Antibody substitutions at the surface of a PadR family protein

The target is Transcription regulator PadR N-terminal domain-containing protein: MNTDNAKSQMRKGMLEYCVLLLLSRQASYATDIIAQLKEAELIVVEGTLYPLLSRLKKDGLLSYQWQESTQGPPRKYYELTEDGRTALQELNSAWAQLTRTVDLLKQNQV

The starting antibody Fv, with its heavy chain (HC) and light chain (LC) each numbered sequentially, is: VH: QVQLVQSGAEVKKPGASVKVSCKASGYTFTYFFMHWVRQAPGQGLEWMGYIVIALDETKYNEKFKGKATMTSDTSASTAYMELSSLRSDDTAVYYCAREAYPDSEAFDYWGQGTTVTVSS VL: DIVMTQSPSTLSASVGDRVTITCKASQSISNQLAWYQQKPGKAPKLLISDASTLQSGVPSRFSGSGSGTEFTLTISSLQPDDFATYFCQQFKSLPYTFGQGTKLEIK

Structure prediction before any mutation:
Amino acid sequence: MNTDNAKSQMRKGMLEYCVLLLLSRQASYATDIIAQLKEAELIVVEGTLYPLLSRLKKDGLLSYQWQESTQGPPRKYYELTEDGRTALQELNSAWAQLTRTVDLLKQNQV
Amino acid sequence: QVQLVQSGAEVKKPGASVKVSCKASGYTFTYFFMHWVRQAPGQGLEWMGYIVIALDETKYNEKFKGKATMTSDTSASTAYMELSSLRSDDTAVYYCAREAYPDSEAFDYWGQGTTVTVSS
Amino acid sequence: DIVMTQSPSTLSASVGDRVTITCKASQSISNQLAWYQQKPGKAPKLLISDASTLQSGVPSRFSGSGSGTEFTLTISSLQPDDFATYFCQQFKSLPYTFGQGTKLEIK
Repeated sequence: MNTDNAKSQMRKGMLEYCVLLLLSRQASYATDIIAQLKEAELIVVEGTLYPLLSRLKKDGLLSYQWQESTQGPPRKYYELTEDGRTALQELNSAWAQLTRTVDLLKQNQV
Repeated sequence: QVQLVQSGAEVKKPGASVKVSCKASGYTFTYFFMHWVRQAPGQGLEWMGYIVIALDETKYNEKFKGKATMTSDTSASTAYMELSSLRSDDTAVYYCAREAYPDSEAFDYWGQGTTVTVSS
Repeated sequence: DIVMTQSPSTLSASVGDRVTITCKASQSISNQLAWYQQKPGKAPKLLISDASTLQSGVPSRFSGSGSGTEFTLTISSLQPDDFATYFCQQFKSLPYTFGQGTKLEIK
């Protein structure tokens, strides 16, 4: 197994959850989401994030509003829907269980 | 310039399969969704589904689940749609269409269409 | 499924006329509507996105308006090149749906 590829697959598997986490705190522009993920050490490019946001909106987990901008055309401002908050709670529980499992396994290693 | 070039017309018998291709050029293929839309003779437009190229994920209109299979080949910048178990009422023009801009969902570029004729 | 209903089904008009085509959604779609033009034997062409945004390369005589459940496409001064069938399409929720079309015939 190439460890760089394995790290990439782990990050891709978590991106959706991380986006929902960020939007649960406040609605954001896509550029703000990228910046916040980078600050949390999860580097994502626009070519991955924009398709994901669009798919999450099509799934009914996100909605957007156009916001006026003094610096150019209106921009999409994303927020969680009620279904998005429900999905996030399910993912929180799944993550907590996975984290407990991994931590137990690490404690038992020699 | 953005272009979507589809494979040529197909004449098939009932029960056969057909695979329509849609080759994209002039843009970064993986940044956009590819949709498929059909138009039966003399009829309106009907949305069939999409593939999210970057995520290799598909979503089908319920009407076409089991009929259509959408795939892509990123190395060839080509999307595919396969229709199985063809029937005469599958006779239509099939279009690929690109979703506009990363955040927009309107279809800004369309392939020229592929006519699939199913006759006994 | 959101039903999109266009009116009229057929419209006859003369060069220079102002024409209006209406699209009604069975439920609110906010501004998530597109207008397409289709000429015989050709693929549809995007005219208007997000109810009112004119696409690059589309003549300024085309305009779109509306929000919620009722939308209009207006051609301010009809040209011979505008003979076509026009479709609206909602992208608020899946499945995406199109109106049945409006055939614009030039007298």

All structures and binding effects described here are inferred by computation, not measured.

The first mutant combines HC S104K with LC F91D. The serine grazes target K76, and the phenylalanine makes a backbone hydrogen bond to target K57. Predicted binding is about the same. K104 finds no steady partner, while the bonds from LC position 91 and LC Q32 to target K57 are lost, as is one from HC E99 to target S54. The starting design remains the template, the best design so far on which each mutant is built.

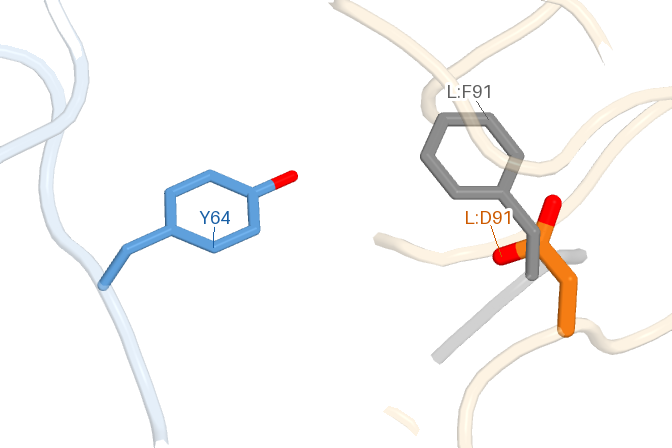
LC F91D is shown near target Y64, with the old side chain gray, the new one orange and the target blue. Each close-up shows one of several predicted models, with close polar atoms joined by dashes; the text counts only contacts that most of the models share.

Next come HC P102K and HC F107L. The proline rests against target Y50, and the phenylalanine has no steady target contact. The pair is predicted to improve binding and becomes the template. K102 keeps the Y50 contact and adds a salt bridge to target E46. Lysine's long hydrocarbon stem and charged tip plausibly suit both partners, though L107 may also contribute.

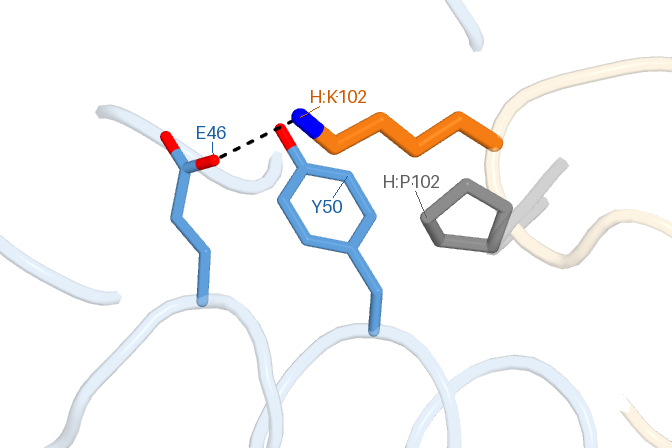
HC P102K is shown with target E46 and Y50.

HC Y31N and HC V52L alter residues that touch target G47 and R55, respectively. This mutant comes out ahead in the prediction, and both substitutions are carried forward. Each new residue keeps its predecessor's partner. HC Y101 gains hydrogen bonds to the backbone of target E46 and G47, while HC A54 and L55 lose their packing. The benefit may come from a resettling of the loops.

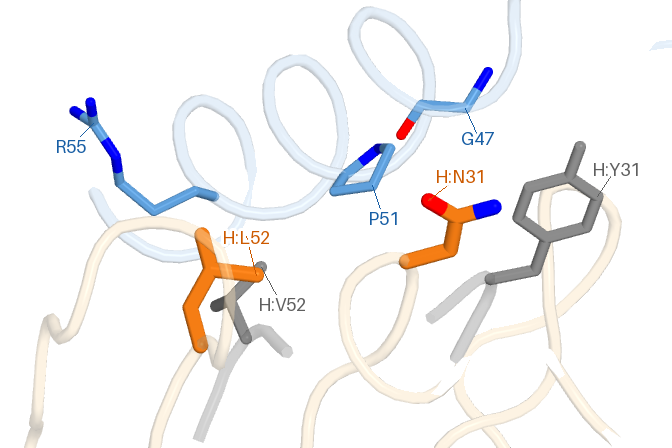
HC Y31N and V52L appear with target G47, P51 and R55.

HC D56N removes a charge from a residue with no steady target contact. It is predicted to be harmless but brings no gain, so the template stands. The asparagine makes no lasting contact either, which probably explains the indifference.

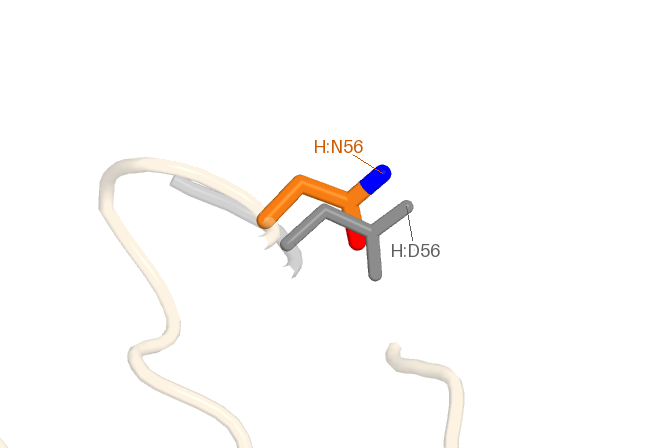
HC D56N is shown with no target residue near enough to draw.

HC L55V is paired with HC K102Y. The leucine only brushes target R55, whereas the lysine pairs with target E46, lies against Y50 and makes a backbone hydrogen bond to K76. By the model, this mutant is far less likely to bind. Y102 keeps only the Y50 contact, and V55 grazes target K12. Losing the lysine's polar contacts may matter, despite a new salt bridge from HC K59 to target D59.

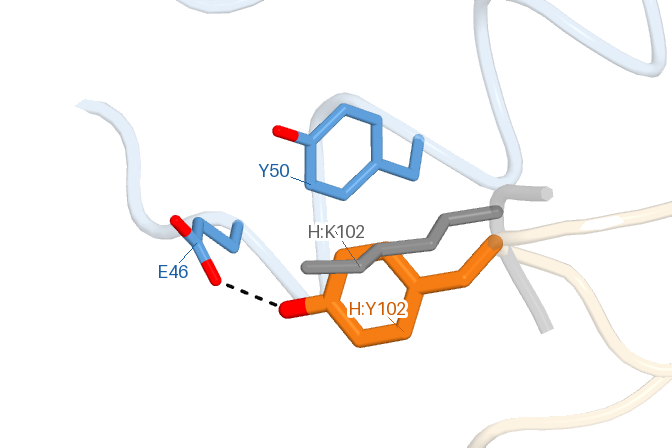
HC K102Y is drawn beside target E46 and Y50.

HC A100P changes a residue in the third HC binding loop that has no steady contact with the target. The substitution is predicted to be helpful and enters the template. Proline makes no contact of its own, but HC L52, A54 and L55 now gather on target P51. HC N31 leaves target G47, and HC F33 leaves target P51 and R55. Proline restricts the backbone, so it may favor a loop shape that seats the neighboring loops better.

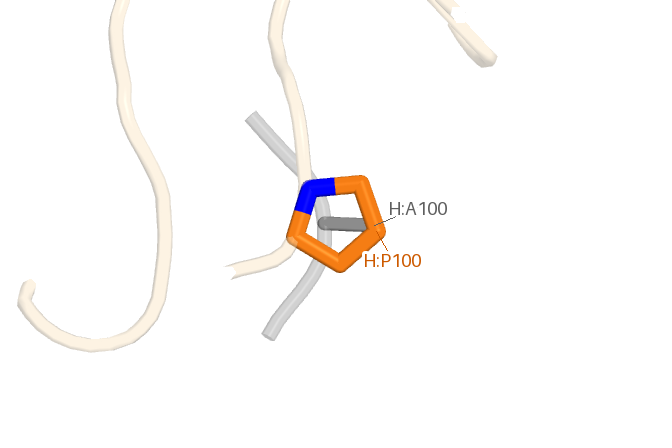
HC A100P is shown with no target residue in drawing range.

The next mutant carries HC F33I and HC Y101W. The phenylalanine lies against target S54 and K58, and the tyrosine against target Y50 and P51. Together they are predicted to impair binding. W101 keeps both partners and adds target G47, but I33 hardly reaches its own. Lost packing at position 33 is a likely cause, although neither substitution is tested alone.

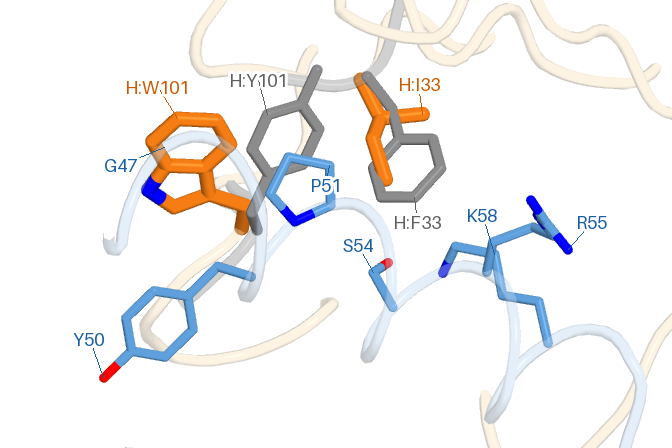
HC Y101W and F33I appear among target G47, Y50, P51, S54, R55 and K58.

HC E57W and HC E99W replace glutamates that form salt bridges with target R55 and K58, respectively. The mutant comes out behind in the prediction. The antibody adopts a different pose, with W57 against target W66, Q67, E68 and P74, and W99 against target P73. Exchanging two charge pairs for bulky rings presumably makes the original placement unfavorable.

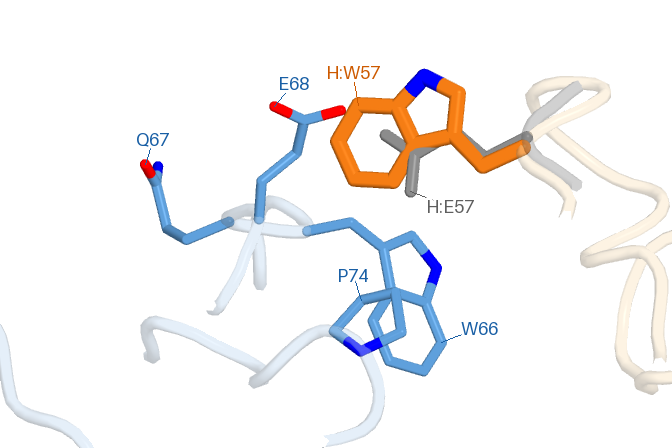
HC E57W is shown with target W66, Q67, E68 and P74, with the old binder laid onto the mutant's pose.

HC E99D shortens an acid paired with target K58, while LC F91S replaces a residue that makes a backbone hydrogen bond to target K57. The combination is predicted to be very harmful. Both interactions survive, yet hydrogen bonds from HC D103 to target K76 and from HC E105 to target Y64 disappear. The shorter acid may pull the loop out of place, but the serine could share the blame.

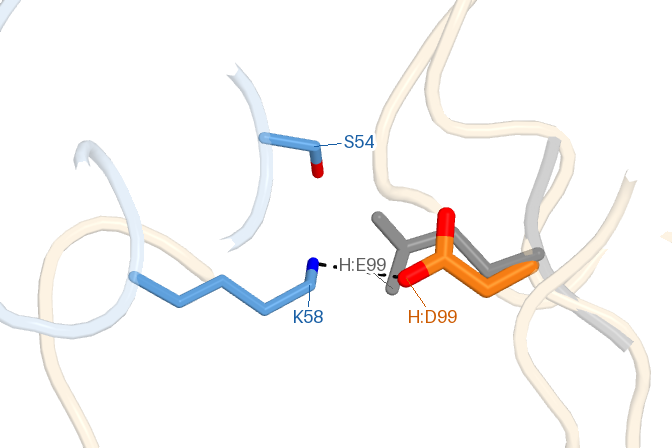
HC E99D is drawn with target S54 and K58.

In HC E57I with LC Q32E, the original glutamate pairs with target R55 and the glutamine hydrogen-bonds to target K57. The prediction puts this mutant far behind the template. E32 gains a salt bridge to K57, but I57 merely rests against R55, and HC A54 and L55 come off target P51. The new charge pair apparently cannot make up for these losses.

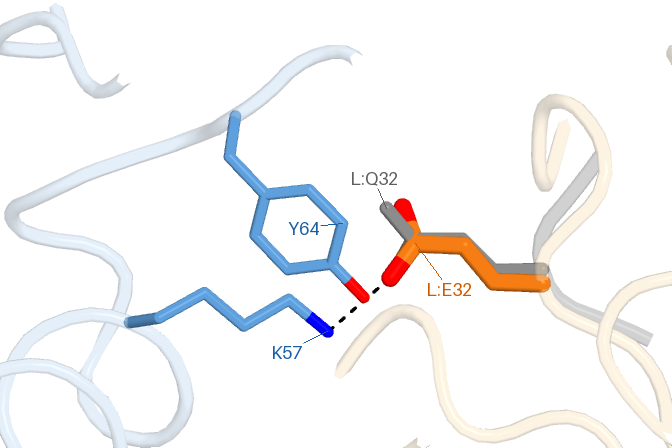
LC Q32E appears beside target K57 and Y64.

HC E57I is then combined with HC F33V, changing the salt-bridge partner of target R55 and the ring that covers target S54 and K58. Binding is predicted to be greatly impaired. I57 again offers R55 only nonpolar contact, V33 scarcely reaches its partners, and LC K92 loses its backbone hydrogen bond to target K57. Lost charge and lost bulk probably both count.

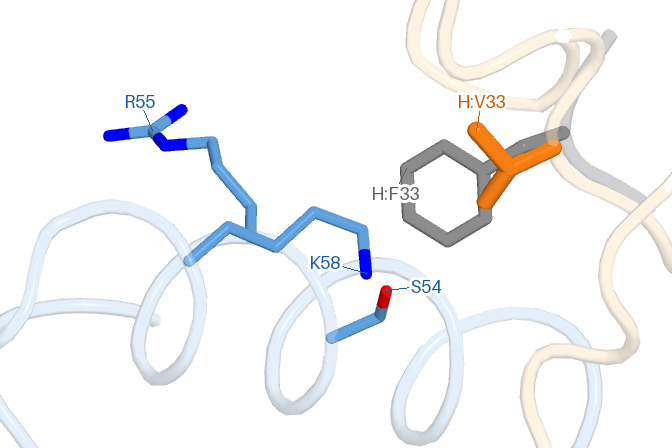
HC F33V is shown with target S54, R55 and K58.

HC E57D, on its own, shortens the acid paired with target R55 by one methylene group. By the model, the mutant is less likely to bind. Aspartate still forms the salt bridge, but HC L55 loses contact with target P51. Reach seems to matter as well as charge, perhaps because the loop must shift to keep the shorter bridge.

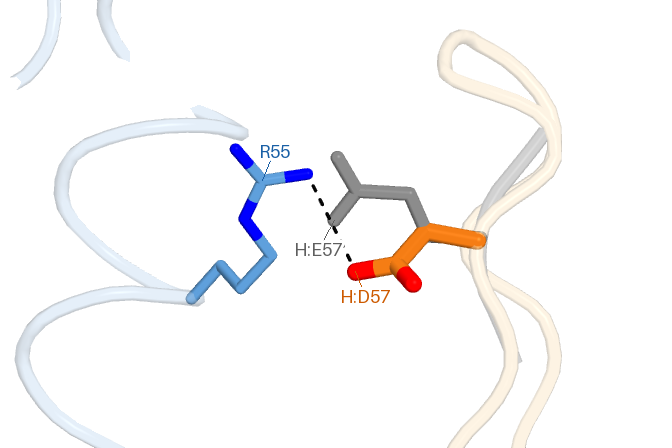
HC E57D is drawn next to target R55.

HC P100A and HC K102P restore two starting residues. In the template, P100 has no steady target contact and K102 lies against target Y50. The reversal is predicted to impair binding severely. P102 only skims target Y50 and K76, HC L55 leaves target P51, and HC E105 loses its hold on target Y64. A100 makes no contact, in keeping with a role for this position in loop shape.

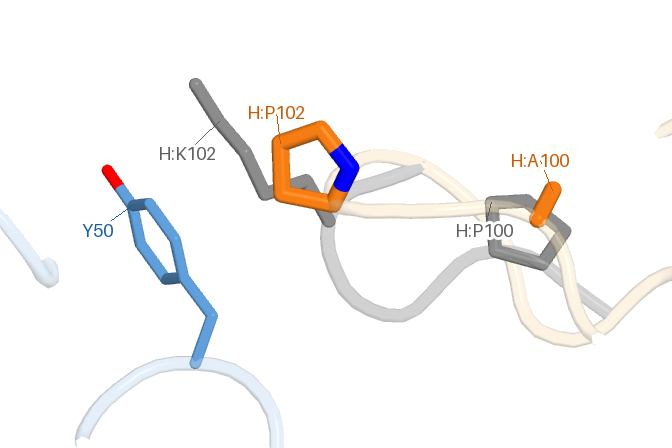
HC K102P and P100A appear with target Y50.

HC L52D and HC S104D introduce two acids. The leucine contacts target P51 and R55, and the serine lightly touches target W66. This pair is predicted to be harmful. D52 takes over the salt bridge to R55, HC E57 turns to target K12, and D104 has no steady partner. HC positions 52, 54 and 55 all leave P51, a loss that renewed packing by HC F33 apparently fails to offset.

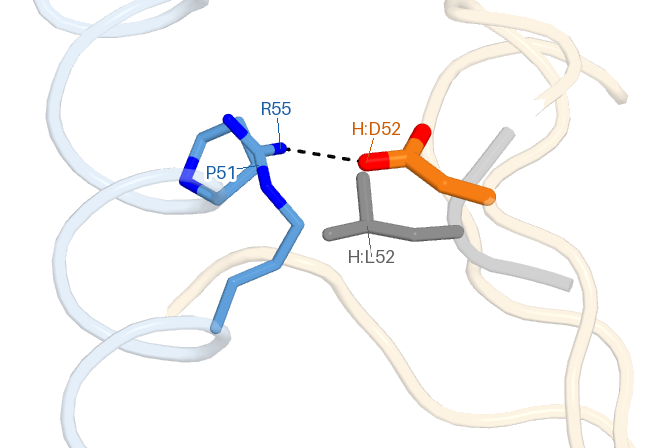
HC L52D is shown with target P51 and R55.

HC F33W enlarges the ring against target S54 and K58, and LC Y96P removes a tyrosine that hydrogen-bonds to K58. The mutant falls behind in the prediction. W33 adds a hydrogen bond to S54 and contact with target R55, while P96 has no steady contact. Either the larger ring or the proline's backbone constraint may outweigh the added contacts.

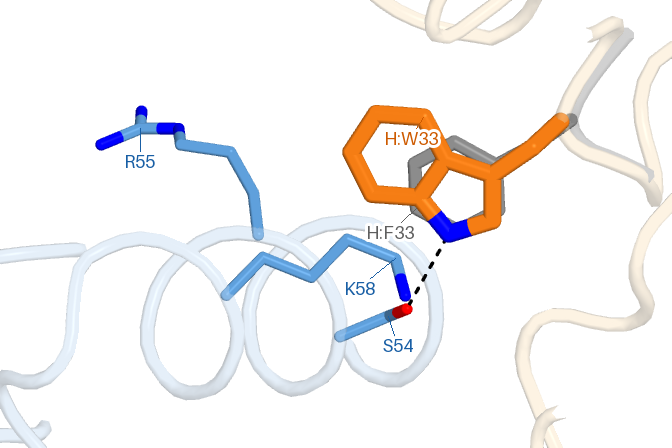
HC F33W is drawn among target S54, R55 and K58.

HC L55F comes with LC Y96A. The leucine touches target P51, and the tyrosine hydrogen-bonds to target K58. Predicted binding is essentially unchanged, and the template is kept. A96 loses the bond, but F55 spreads across target P51, L52 and R55, and HC Y101 gains contact with target S54. Gains and losses may cancel, or the tyrosine may simply be dispensable.

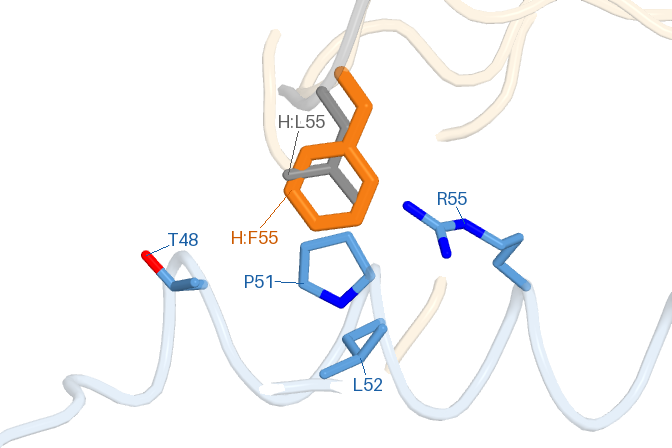
HC L55F appears with target T48, P51, L52 and R55.

HC L52K and LC Q32R replace a leucine lying against target P51 and R55 and a glutamine bonded to target K57. The model makes this mutant much less likely to bind. It yields no reliable placement, so new contacts cannot be assigned. Repulsion is a reasonable guess, since both positive charges would face basic target residues.

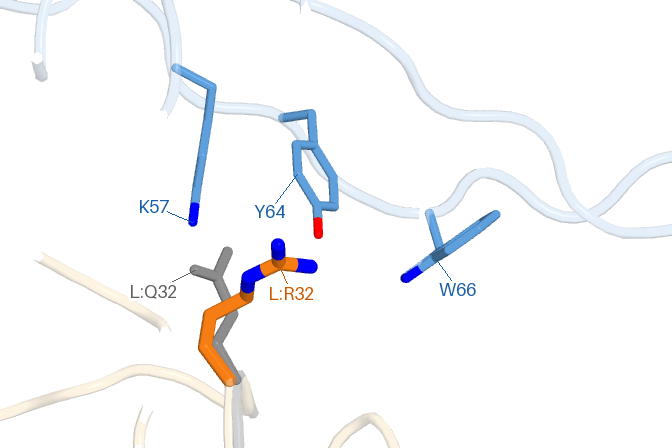
LC Q32R is laid onto the template's pose beside target K57, Y64 and W66.

HC F33W is also tried with HC Y101F. The phenylalanine at 33 contacts target S54 and K58, and the tyrosine contacts target Y50 and P51. The mutant comes out far behind in the prediction. W33 again bonds to S54 and F101 keeps both partners, but HC L52, A54 and L55 all lose P51. That loss may underlie the result, though it cannot be assigned to either substitution.

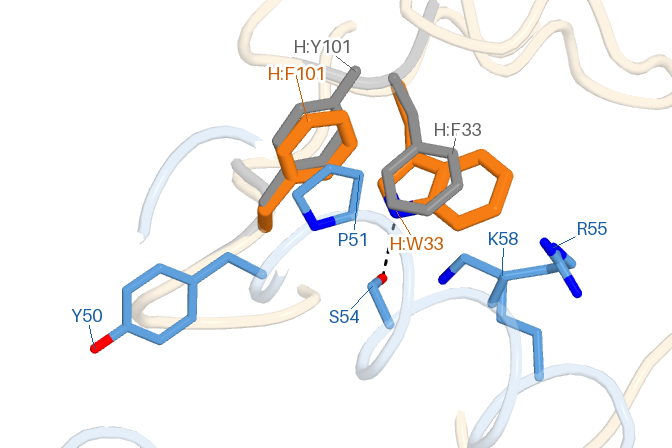
HC F33W and Y101F are shown with target Y50, P51, S54, R55 and K58.

The best design overall carries HC Y31N, V52L, A100P, P102K and F107L with an unchanged LC, and is predicted to bind far better than the start: VH: QVQLVQSGAEVKKPGASVKVSCKASGYTFTNFFMHWVRQAPGQGLEWMGYILIALDETKYNEKFKGKATMTSDTSASTAYMELSSLRSDDTAVYYCAREPYKDSEALDYWGQGTTVTVSS VL: DIVMTQSPSTLSASVGDRVTITCKASQSISNQLAWYQQKPGKAPKLLISDASTLQSGVPSRFSGSGSGTEFTLTISSLQPDDFATYFCQQFKSLPYTFGQGTKLEIK

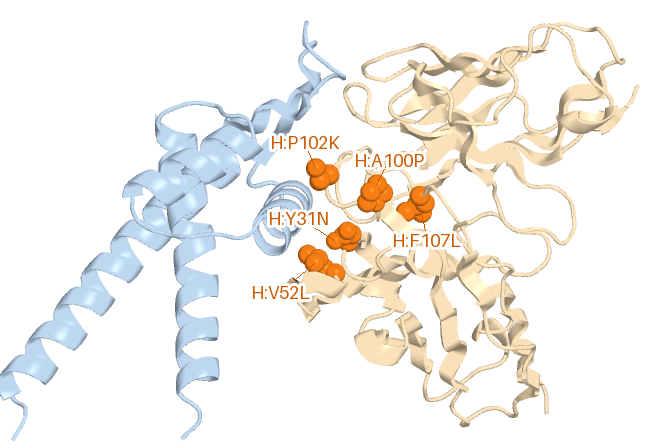
The final complex shows the target in pale blue and the binder in pale orange, with side chains that differ from the start as orange spheres.

The predictions favor a binder that meets the basic residues of the target's helix with acids of sufficient reach. HC E57 pairs with target R55, HC E99 with target K58, and HC E105 with target K57 and K58. The case for glutamate is clearest at HC 57, where even aspartate falls behind. LC Q32, F91, K92 and Y96 add hydrogen bonds to the same lysines, although some of these can be lost at little apparent cost.

Around target Y50 and P51, the predictions favor close packing: nonpolar side chains at HC 52, 54 and 55, tyrosine at HC 101 and lysine at HC 102, supported by a proline at HC 100 that needs no target contact of its own. Phenylalanine at HC 33 appears well sized for target S54 and K58. Judging mostly from paired substitutions, the changes to avoid are removing or shortening the glutamates at HC 57 and 99, resizing HC 33, placing a charge at HC 52 or LC 32, and gaining a local contact at the expense of the packing on target P51.